# Single replacements in a minibinder against HypA

The target is the archaeal hydrogenase maturation factor HypA.

Target sequence: MHEIELATRVLNTVRQIATEHGARVLEVNLRVGEINEPNSLQLWLNKLGGDEFNSTKFNISRVPITIKCRCGYVGNASSIDTHIPEPELGIPCPKCGGHELSLTSGQELEIVDVKLEKKEVRECRTKKSR

Starting binder: MSLVKLLESYRKYEEYGNGYRDNSLNIFYDDEDNEIYVHWERDVYVSGFDGDEYEREQGFFTFKNPDDDEEATLELILKNDDVKEFWEEIQ

The two are predicted to dock like this:
């Protein structure tokens, strides 16, 4: 399932950043193209994040699928056939129905920024309760 | 609170009949520590009748005391052989 792999990619990147800072992740701002199914991605980010990200807010800005077709059409796409692996072949031109087109947007998966809360520099405070 | 911002994102997505290769290199700036982070990831996905195969490889690198200049930042990160090798793969 493609969304699982994309969610894992986002979490891997954010985890590496958080580890480097010794920090907790408060917010992740994402820019996600519609080809990458942002609703499903949101769900998988929540499911795969676990305890590490259970308080993390993932904010997704959606980018619509736009195309430029050889027939001259420039604009939004209307549908995608998920049974065809190549996204261009799964998107018919709304004007001519053909697939001689290129995507001009809709494939984005960008971590725009990460807001961190630095874990306090904790000297190990030994409780005297032994 | 710290903010780590994306400075640049490079992605090479290649689609095949039964899968894809998704390569990304992301350059982040950490203003609190004045550091550049580079994270690259190579994802290879093969869809089959009996299931999918997914392979992931990544690298994460920290660069200290970056200059304020975009070209100098790229020169800095390309001094690392691993980053340079990946960069050349996605050109």
């Amino acid at each position: 399932m493609h969304e699982i792999e994309l969610a894992t990619r986002v979490l891997n990147t954010v985890r590496q950043i958080a580890t480097e800072h010794g920090a907790r992740v408060l917010e992740v701002n994402l820019r996600v193209g519609e080809i990458n199914e942002p609703n499903s991605l949101q769900l998988w980010l929540n499911k795969l994040g676990g305890d590490e990200f259970n308080s993390t807010k993932f904010n997704i800005s959606r980018v619509p699928i736009t195309i430029k077709c050889r027939c001259g059409y420039v604009g939004n796409a209307s549908s995608i056939d998920t049974h065809i692996p190549e996204p261009e072949l799964g998107i018919p031109c709304p004007k001519c129905g053909g697939h001689e087109l290129s995507l001009t947007s809709g494939q984005e998966l960008e971590i725009v920024d990460v807001k961190l809360e630095k874990k306090e520099v904790r000297e190990c405070r030994t409780k005297k309760s032994r | 609170m710290s903010l780590v911002k994306l400075l640049e994102s490079y992605r090479k997505y290649e689609e095949y009949g039964n899968g894809y290769r998704d390569n990304s290199l992301n350059i982040f700036y950490d203003d609190e520590d004045n550091e550049i982070y580079v994270h690259w990831e190579r994802d290879v996905y093969v869809s089959g009748f009996d299931g999918d195969e997914y392979e992931r490889e990544q690298g994460f690198f920290t660069f200290k005391n970056p200059d304020d200049d975009e070209e100098a930042t790229l020169e800095l990160i390309l001094k690392n052989d691993d980053v340079k090798e990946f960069w050349e793969e996605i050109q």

All structures and binding effects described here are computed, and none has been tested by experiment.

## 1. Leucine 3 to histidine

Replacing binder leucine 3 with histidine lowers predicted affinity relative to the starting design. Leu3, in the first strand, lies against target Asp113 and Lys115, whereas histidine reaches only Lys115. The polar ring probably covers this surface less well than a branched hydrocarbon. The starting design remains the running best.

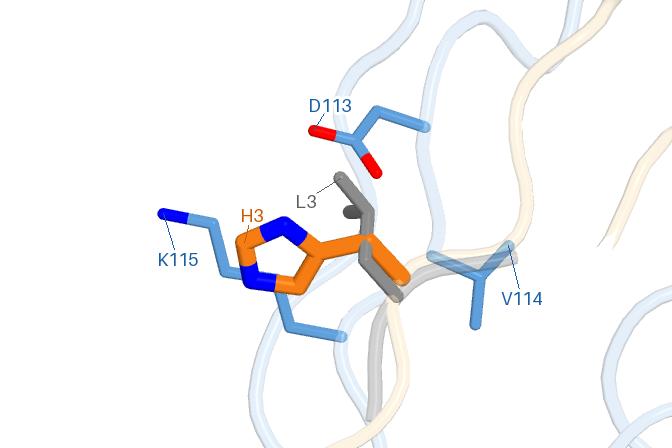
Leucine 3 (gray) to histidine (orange), with target Asp113, Val114 and Lys115 (blue). Throughout, dashed lines are the polar contacts of just the one model drawn; the text follows the consensus of the predictions, so the two can differ.

## 2. Arginine 11 to glutamate

The calculation strongly disfavors changing binder arginine 11 to glutamate. Arg11, also in the first strand, hydrogen-bonds to the backbone of target Gln107, while glutamate has no reliably modelled position. A carboxylate cannot donate that bond, and the acidic residues in this stretch of the target may repel it. Arg11 is retained.

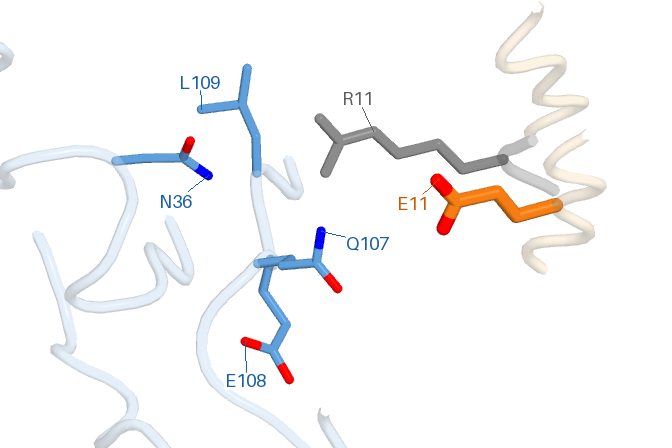
Arginine 11 to glutamate, with target Asn36, Gln107, Glu108 and Leu109.

## 3. Tyrosine 20 to leucine

With binder tyrosine 20 changed to leucine, predicted affinity is lower. The second-strand tyrosine rests against target His2, but leucine only grazes target Pro85 and Glu86. Hydrogen bonds to target Arg9 from the binder's Asp22 backbone and Ser24 also disappear, suggesting that the ring helps seat this strand. The replacement is dropped.

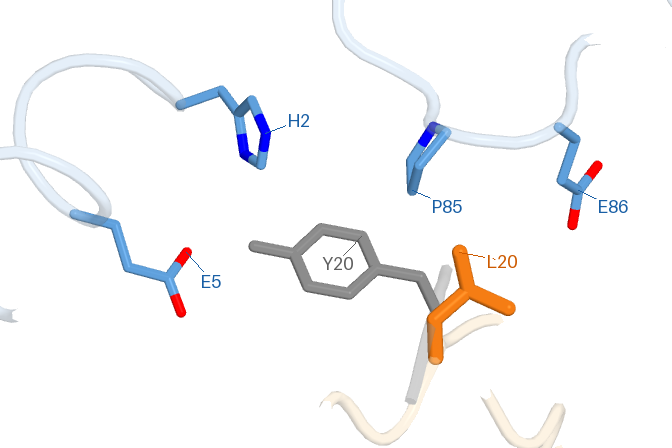
Tyrosine 20 to leucine, with target His2, Glu5, Pro85 and Glu86.

## 4. Aspartate 22 to histidine

Exchanging binder aspartate 22 for histidine gives much lower predicted affinity. Asp22, in the second strand, holds the helical target residue Arg9 through a salt bridge and a backbone hydrogen bond. The mutant cannot be placed with confidence, plausibly because histidine offers no negative charge to the arginine. Asp22 stays.

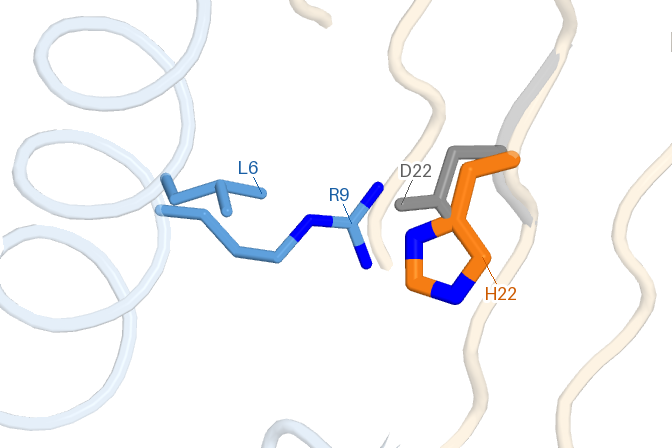
Aspartate 22 to histidine, overlaid on the earlier design's pose, with target Leu6 and Arg9.

## 5. Tyrosine 54 to phenylalanine

The calculation strongly favors changing binder tyrosine 54 to phenylalanine. Both rings lie against target Glu5 from the fourth strand, so the contacts do not explain the gain. One possibility is that the tyrosine hydroxyl gives up water on binding without finding a partner. This mutant becomes the running best.

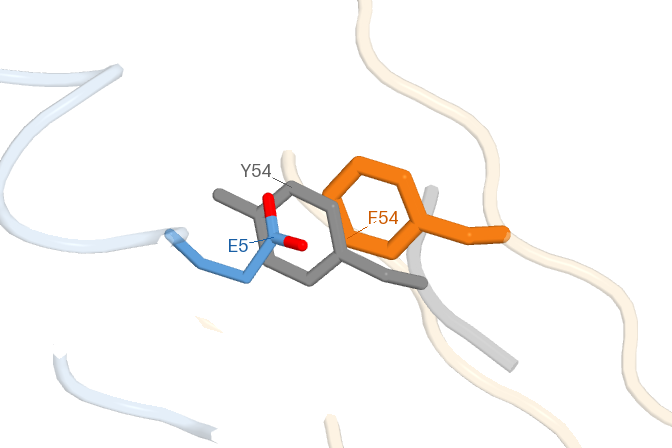
Tyrosine 54 to phenylalanine, with target Glu5.

## 6. Tyrosine 13 to arginine

Replacing binder tyrosine 13 with arginine sharply lowers predicted affinity. Tyr13, in the first strand, only brushes target His2, yet the mutant's binding arrangement is uncertain. So light a contact hardly accounts for the loss, and the ring may instead support the binder's own structure. The running best is unchanged.

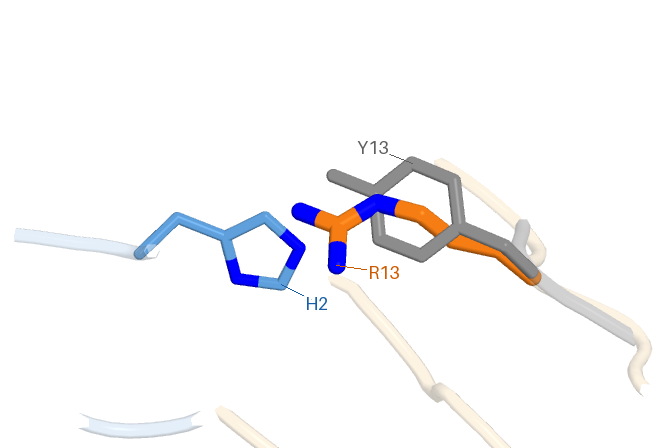
Tyrosine 13 to arginine, overlaid on the earlier design's pose, with target His2.

## 7. Serine 24 to phenylalanine

Predicted affinity is far lower when binder serine 24 becomes phenylalanine. This second-strand serine touches and hydrogen-bonds to target Arg9, and the ring preserves only the touch. Binder Tyr20 also loses target His2, and Asp22 loses its backbone bond to Arg9. The site appears to suit a small polar group, and Ser24 is kept.

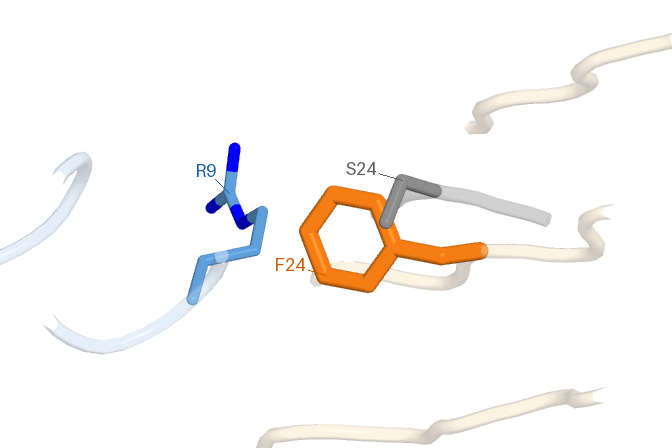
Serine 24 to phenylalanine, with target Arg9.

## 8. Glutamate 41 to lysine

Changing binder glutamate 41 to lysine is heavily disfavored by the calculation. Glu41 extends from the third strand to lie along target Arg9 in a salt bridge. With lysine, no dependable complex emerges, probably because attraction gives way to repulsion between positive charges. The replacement is discarded.

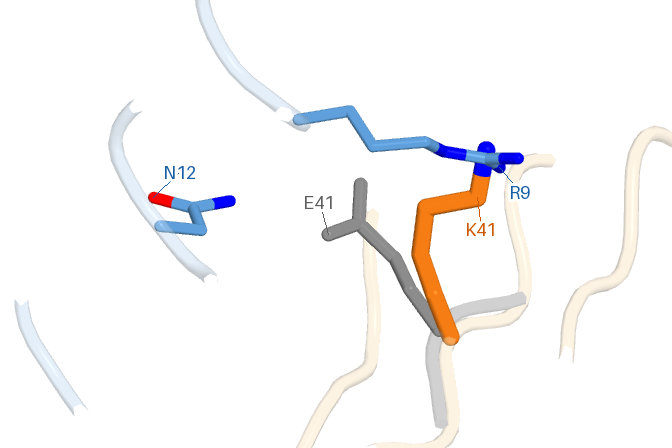
Glutamate 41 to lysine, overlaid on the earlier design's pose, with target Arg9 and Asn12.

## 9. Tyrosine 13 to glycine

Replacing binder tyrosine 13 with glycine leaves predicted affinity much lower. As with arginine, a faint contact with target His2 gives way to an uncertain placement. Since a long side chain and an absent one both fare badly, the ring itself may matter, perhaps by stabilizing the strand. Tyr13 remains.

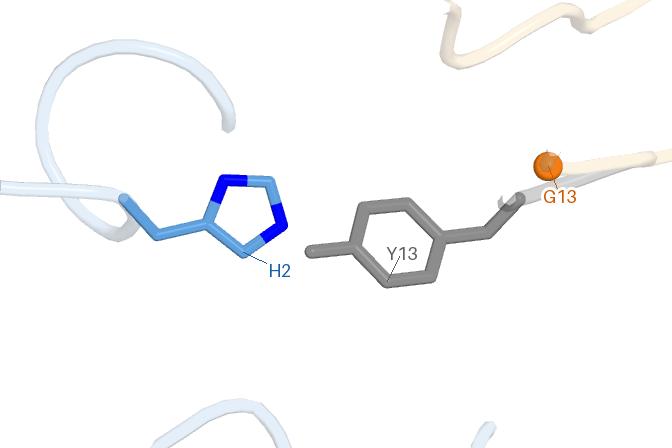
Tyrosine 13 to glycine, overlaid on the earlier design's pose, with target His2.

## 10. Glutamine 58 to asparagine

When binder glutamine 58 is changed to asparagine, predicted affinity is higher. Gln58, in the fourth strand, contacts target Asn12, whereas the shorter amide only skims target Gln16. Elsewhere, binder Asp22 gains contact and a hydrogen bond with target His2, although binder Tyr37 loses its bond to target His21 and binder Arg56 approaches the like charge of target Arg9.

The gain may reflect a small resettling of the interface, but these mixed changes establish no cause. This mutant, carrying Phe54 and Asn58, is the new running best.

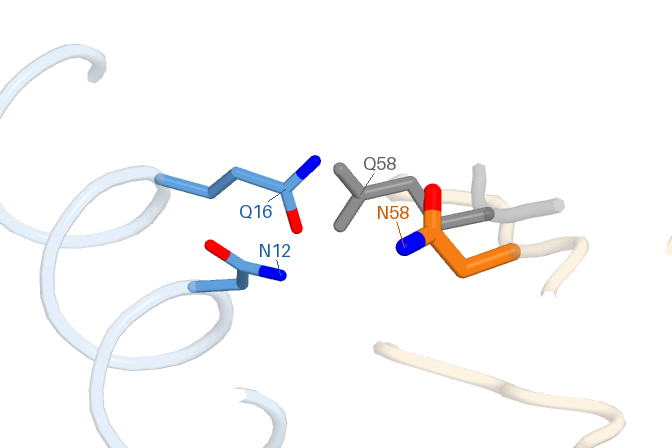
Glutamine 58 to asparagine, with target Asn12 and Gln16.

## 11. Serine 24 to phenylalanine with Asn58 present

Changing binder serine 24 to phenylalanine in the new running best is strongly disfavored by the calculation. The ring again trades a hydrogen bond to target Arg9 for simple contact. This time binder Ser9, Arg11 and Tyr13 lose interactions with target Glu110, Asn36 and His2, respectively. The missing hydroxyl and added bulk are common to both backgrounds, making them the likelier cause. Ser24 stays.

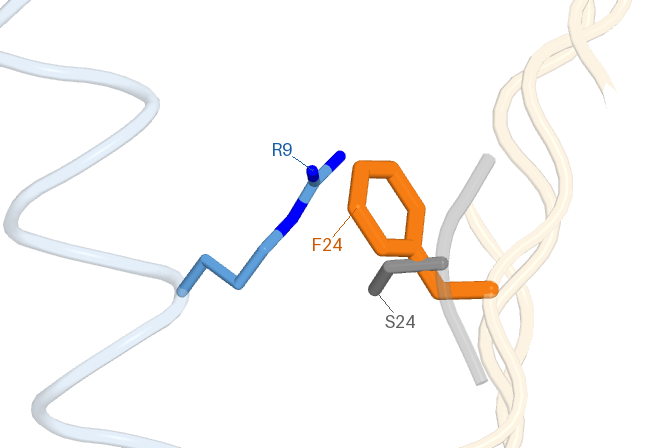
Serine 24 to phenylalanine, with target Arg9.

## 12. Asparagine 26 to aspartate

Replacing binder asparagine 26 with aspartate leaves predicted affinity about the same. Neither side chain makes a consistent target contact from this second-strand position. Binder Arg11 gains contact with target Leu109, while binder Ser9 loses target Glu110 and binder Asp22 loses target His2, which suggests that those two interactions are dispensable. The running best keeps Asn26.

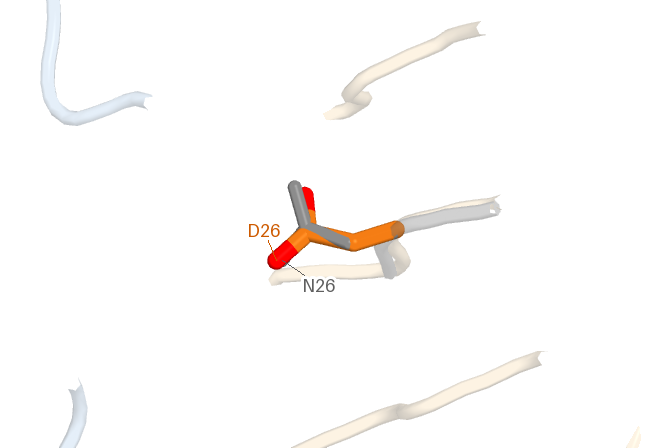
Asparagine 26 to aspartate, with no target residue near enough to draw.

## 13. Serine 9 to phenylalanine

Predicted affinity is much lower with binder serine 9 changed to phenylalanine. Ser9 sits in the first strand against target Glu110, and the mutant has no trustworthy modelled fit. Because the previous mutant loses that contact without penalty, crowding by the large ring is the more plausible explanation. The replacement is not carried forward.

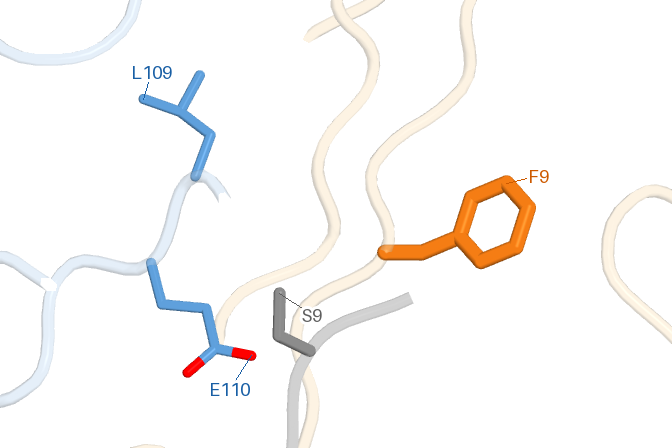
Serine 9 to phenylalanine, overlaid on the earlier design's pose, with target Leu109 and Glu110.

## 14. Phenylalanine 60 to glutamine

The calculation disfavors changing binder phenylalanine 60 to glutamine. From the fourth strand, Phe60 spans target Gln16, Ile17 and Glu20 along a helix, but glutamine retains only Gln16. Binder Tyr37 regains its hydrogen bond to target His21, while binder Arg11 loses its bond to target Asn36, among other losses. A flexible amide probably covers this partly hydrophobic patch poorly, and Phe60 is retained.

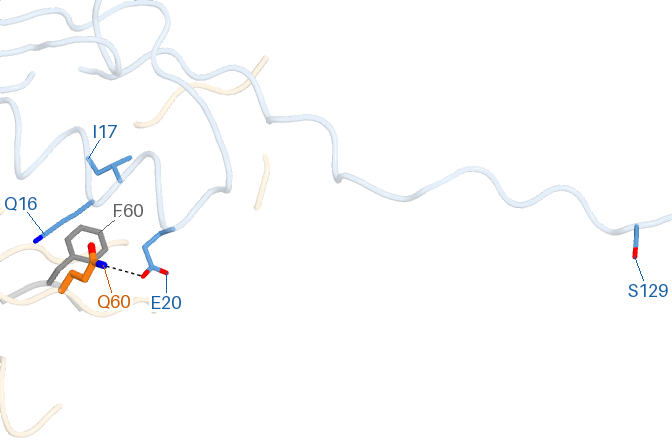
Phenylalanine 60 to glutamine, with target Gln16, Ile17, Glu20 and Ser129.

## 15. Phenylalanine 60 to methionine

Replacing binder phenylalanine 60 with methionine greatly lowers predicted affinity. Methionine still reaches target Gln16, Ile17 and Glu20, though binder Arg11 and Asp22 lose their links to target Asn36 and His2. The contacts do not explain why it fares worse than glutamine. Both results are consistent with a preference for a rigid, flat ring, and Phe60 stays.

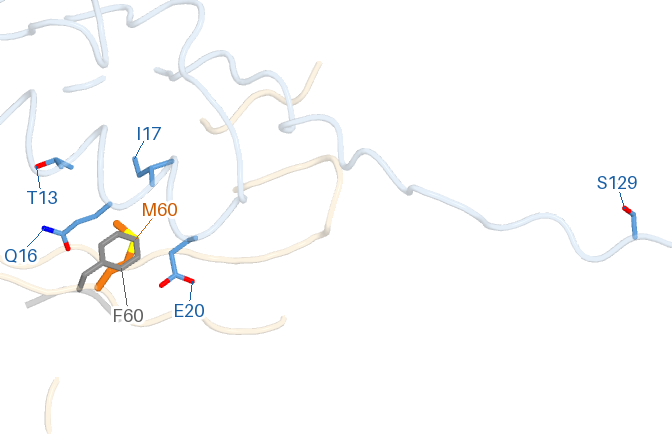
Phenylalanine 60 to methionine, with target Thr13, Gln16, Ile17, Glu20 and Ser129.

## 16. Aspartate 22 to alanine

Changing binder aspartate 22 to alanine is strongly disfavored by the calculation. In the running best, Asp22 hydrogen-bonds to target His2 and holds target Arg9 by a salt bridge and a backbone bond. With alanine, the binder's position becomes uncertain. Small alanine and larger histidine both give large losses, pointing to the missing carboxylate as the cause. Asp22 is kept.

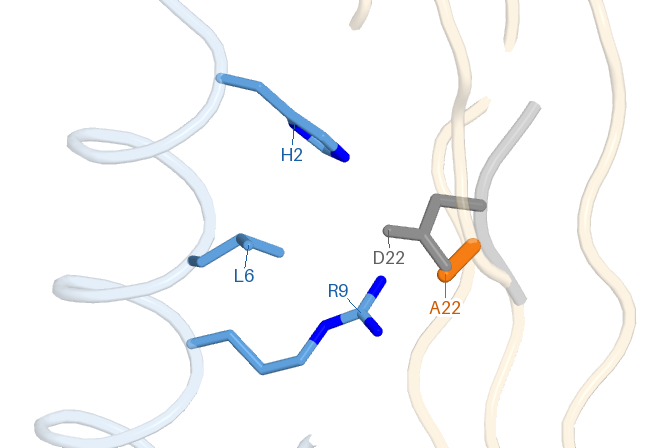
Aspartate 22 to alanine, overlaid on the earlier design's pose, with target His2, Leu6 and Arg9.

## The final design

The best design overall is mutant 10, which combines tyrosine 54 to phenylalanine with glutamine 58 to asparagine. Its predicted affinity is much higher than that of the starting design, and its interface is modelled with confidence.

Final binder: MSLVKLLESYRKYEEYGNGYRDNSLNIFYDDEDNEIYVHWERDVYVSGFDGDEFERENGFFTFKNPDDDEEATLELILKNDDVKEFWEEIQ

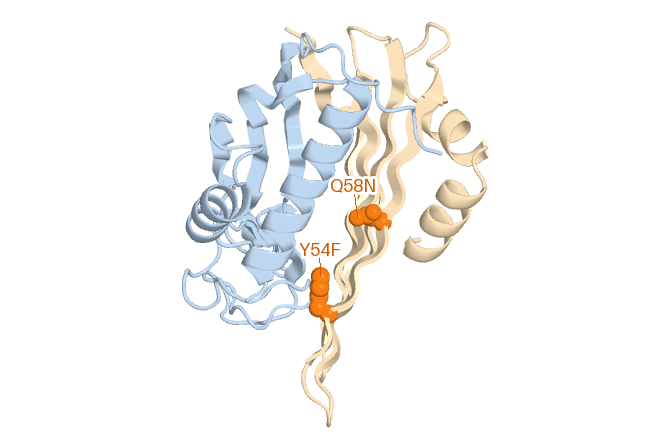
The final complex, with the target in pale blue, the binder in pale orange and the side chains of Phe54 and Asn58 as orange spheres.

## What the predictions favor against HypA

The modelled binder pairs its first strand with a target strand, through backbone hydrogen bonds from binder Ser2, Val4 and Leu6 to target Leu116, Val114 and Val112. Along this edge, the predictions favor leucine over histidine at binder position 3, a small residue at 9 and arginine at 11, where it can bond to the target backbone.

Target Arg9 calls for acidic and small polar partners. Binder Asp22, Glu41 and Asp43 form salt bridges with it, and Ser24 adds a hydrogen bond, although Asp43 is untested.

Aromatic rings are favored at binder positions 13 and 20 near target His2, and at 60 over target Gln16, Ile17 and Glu20. Binder Phe28, also untested, covers target Thr13, Ile17 and Ile111. Phenylalanine is preferred to tyrosine at binder position 54, beside target Glu5, and asparagine to glutamine at 58, though the contacts explain neither preference.

The predictions argue against removing the negative charge at binder position 22, reversing the charge at 11 or 41, adding a bulky ring at 9 or 24, and giving up the rings at 13, 20 or 60.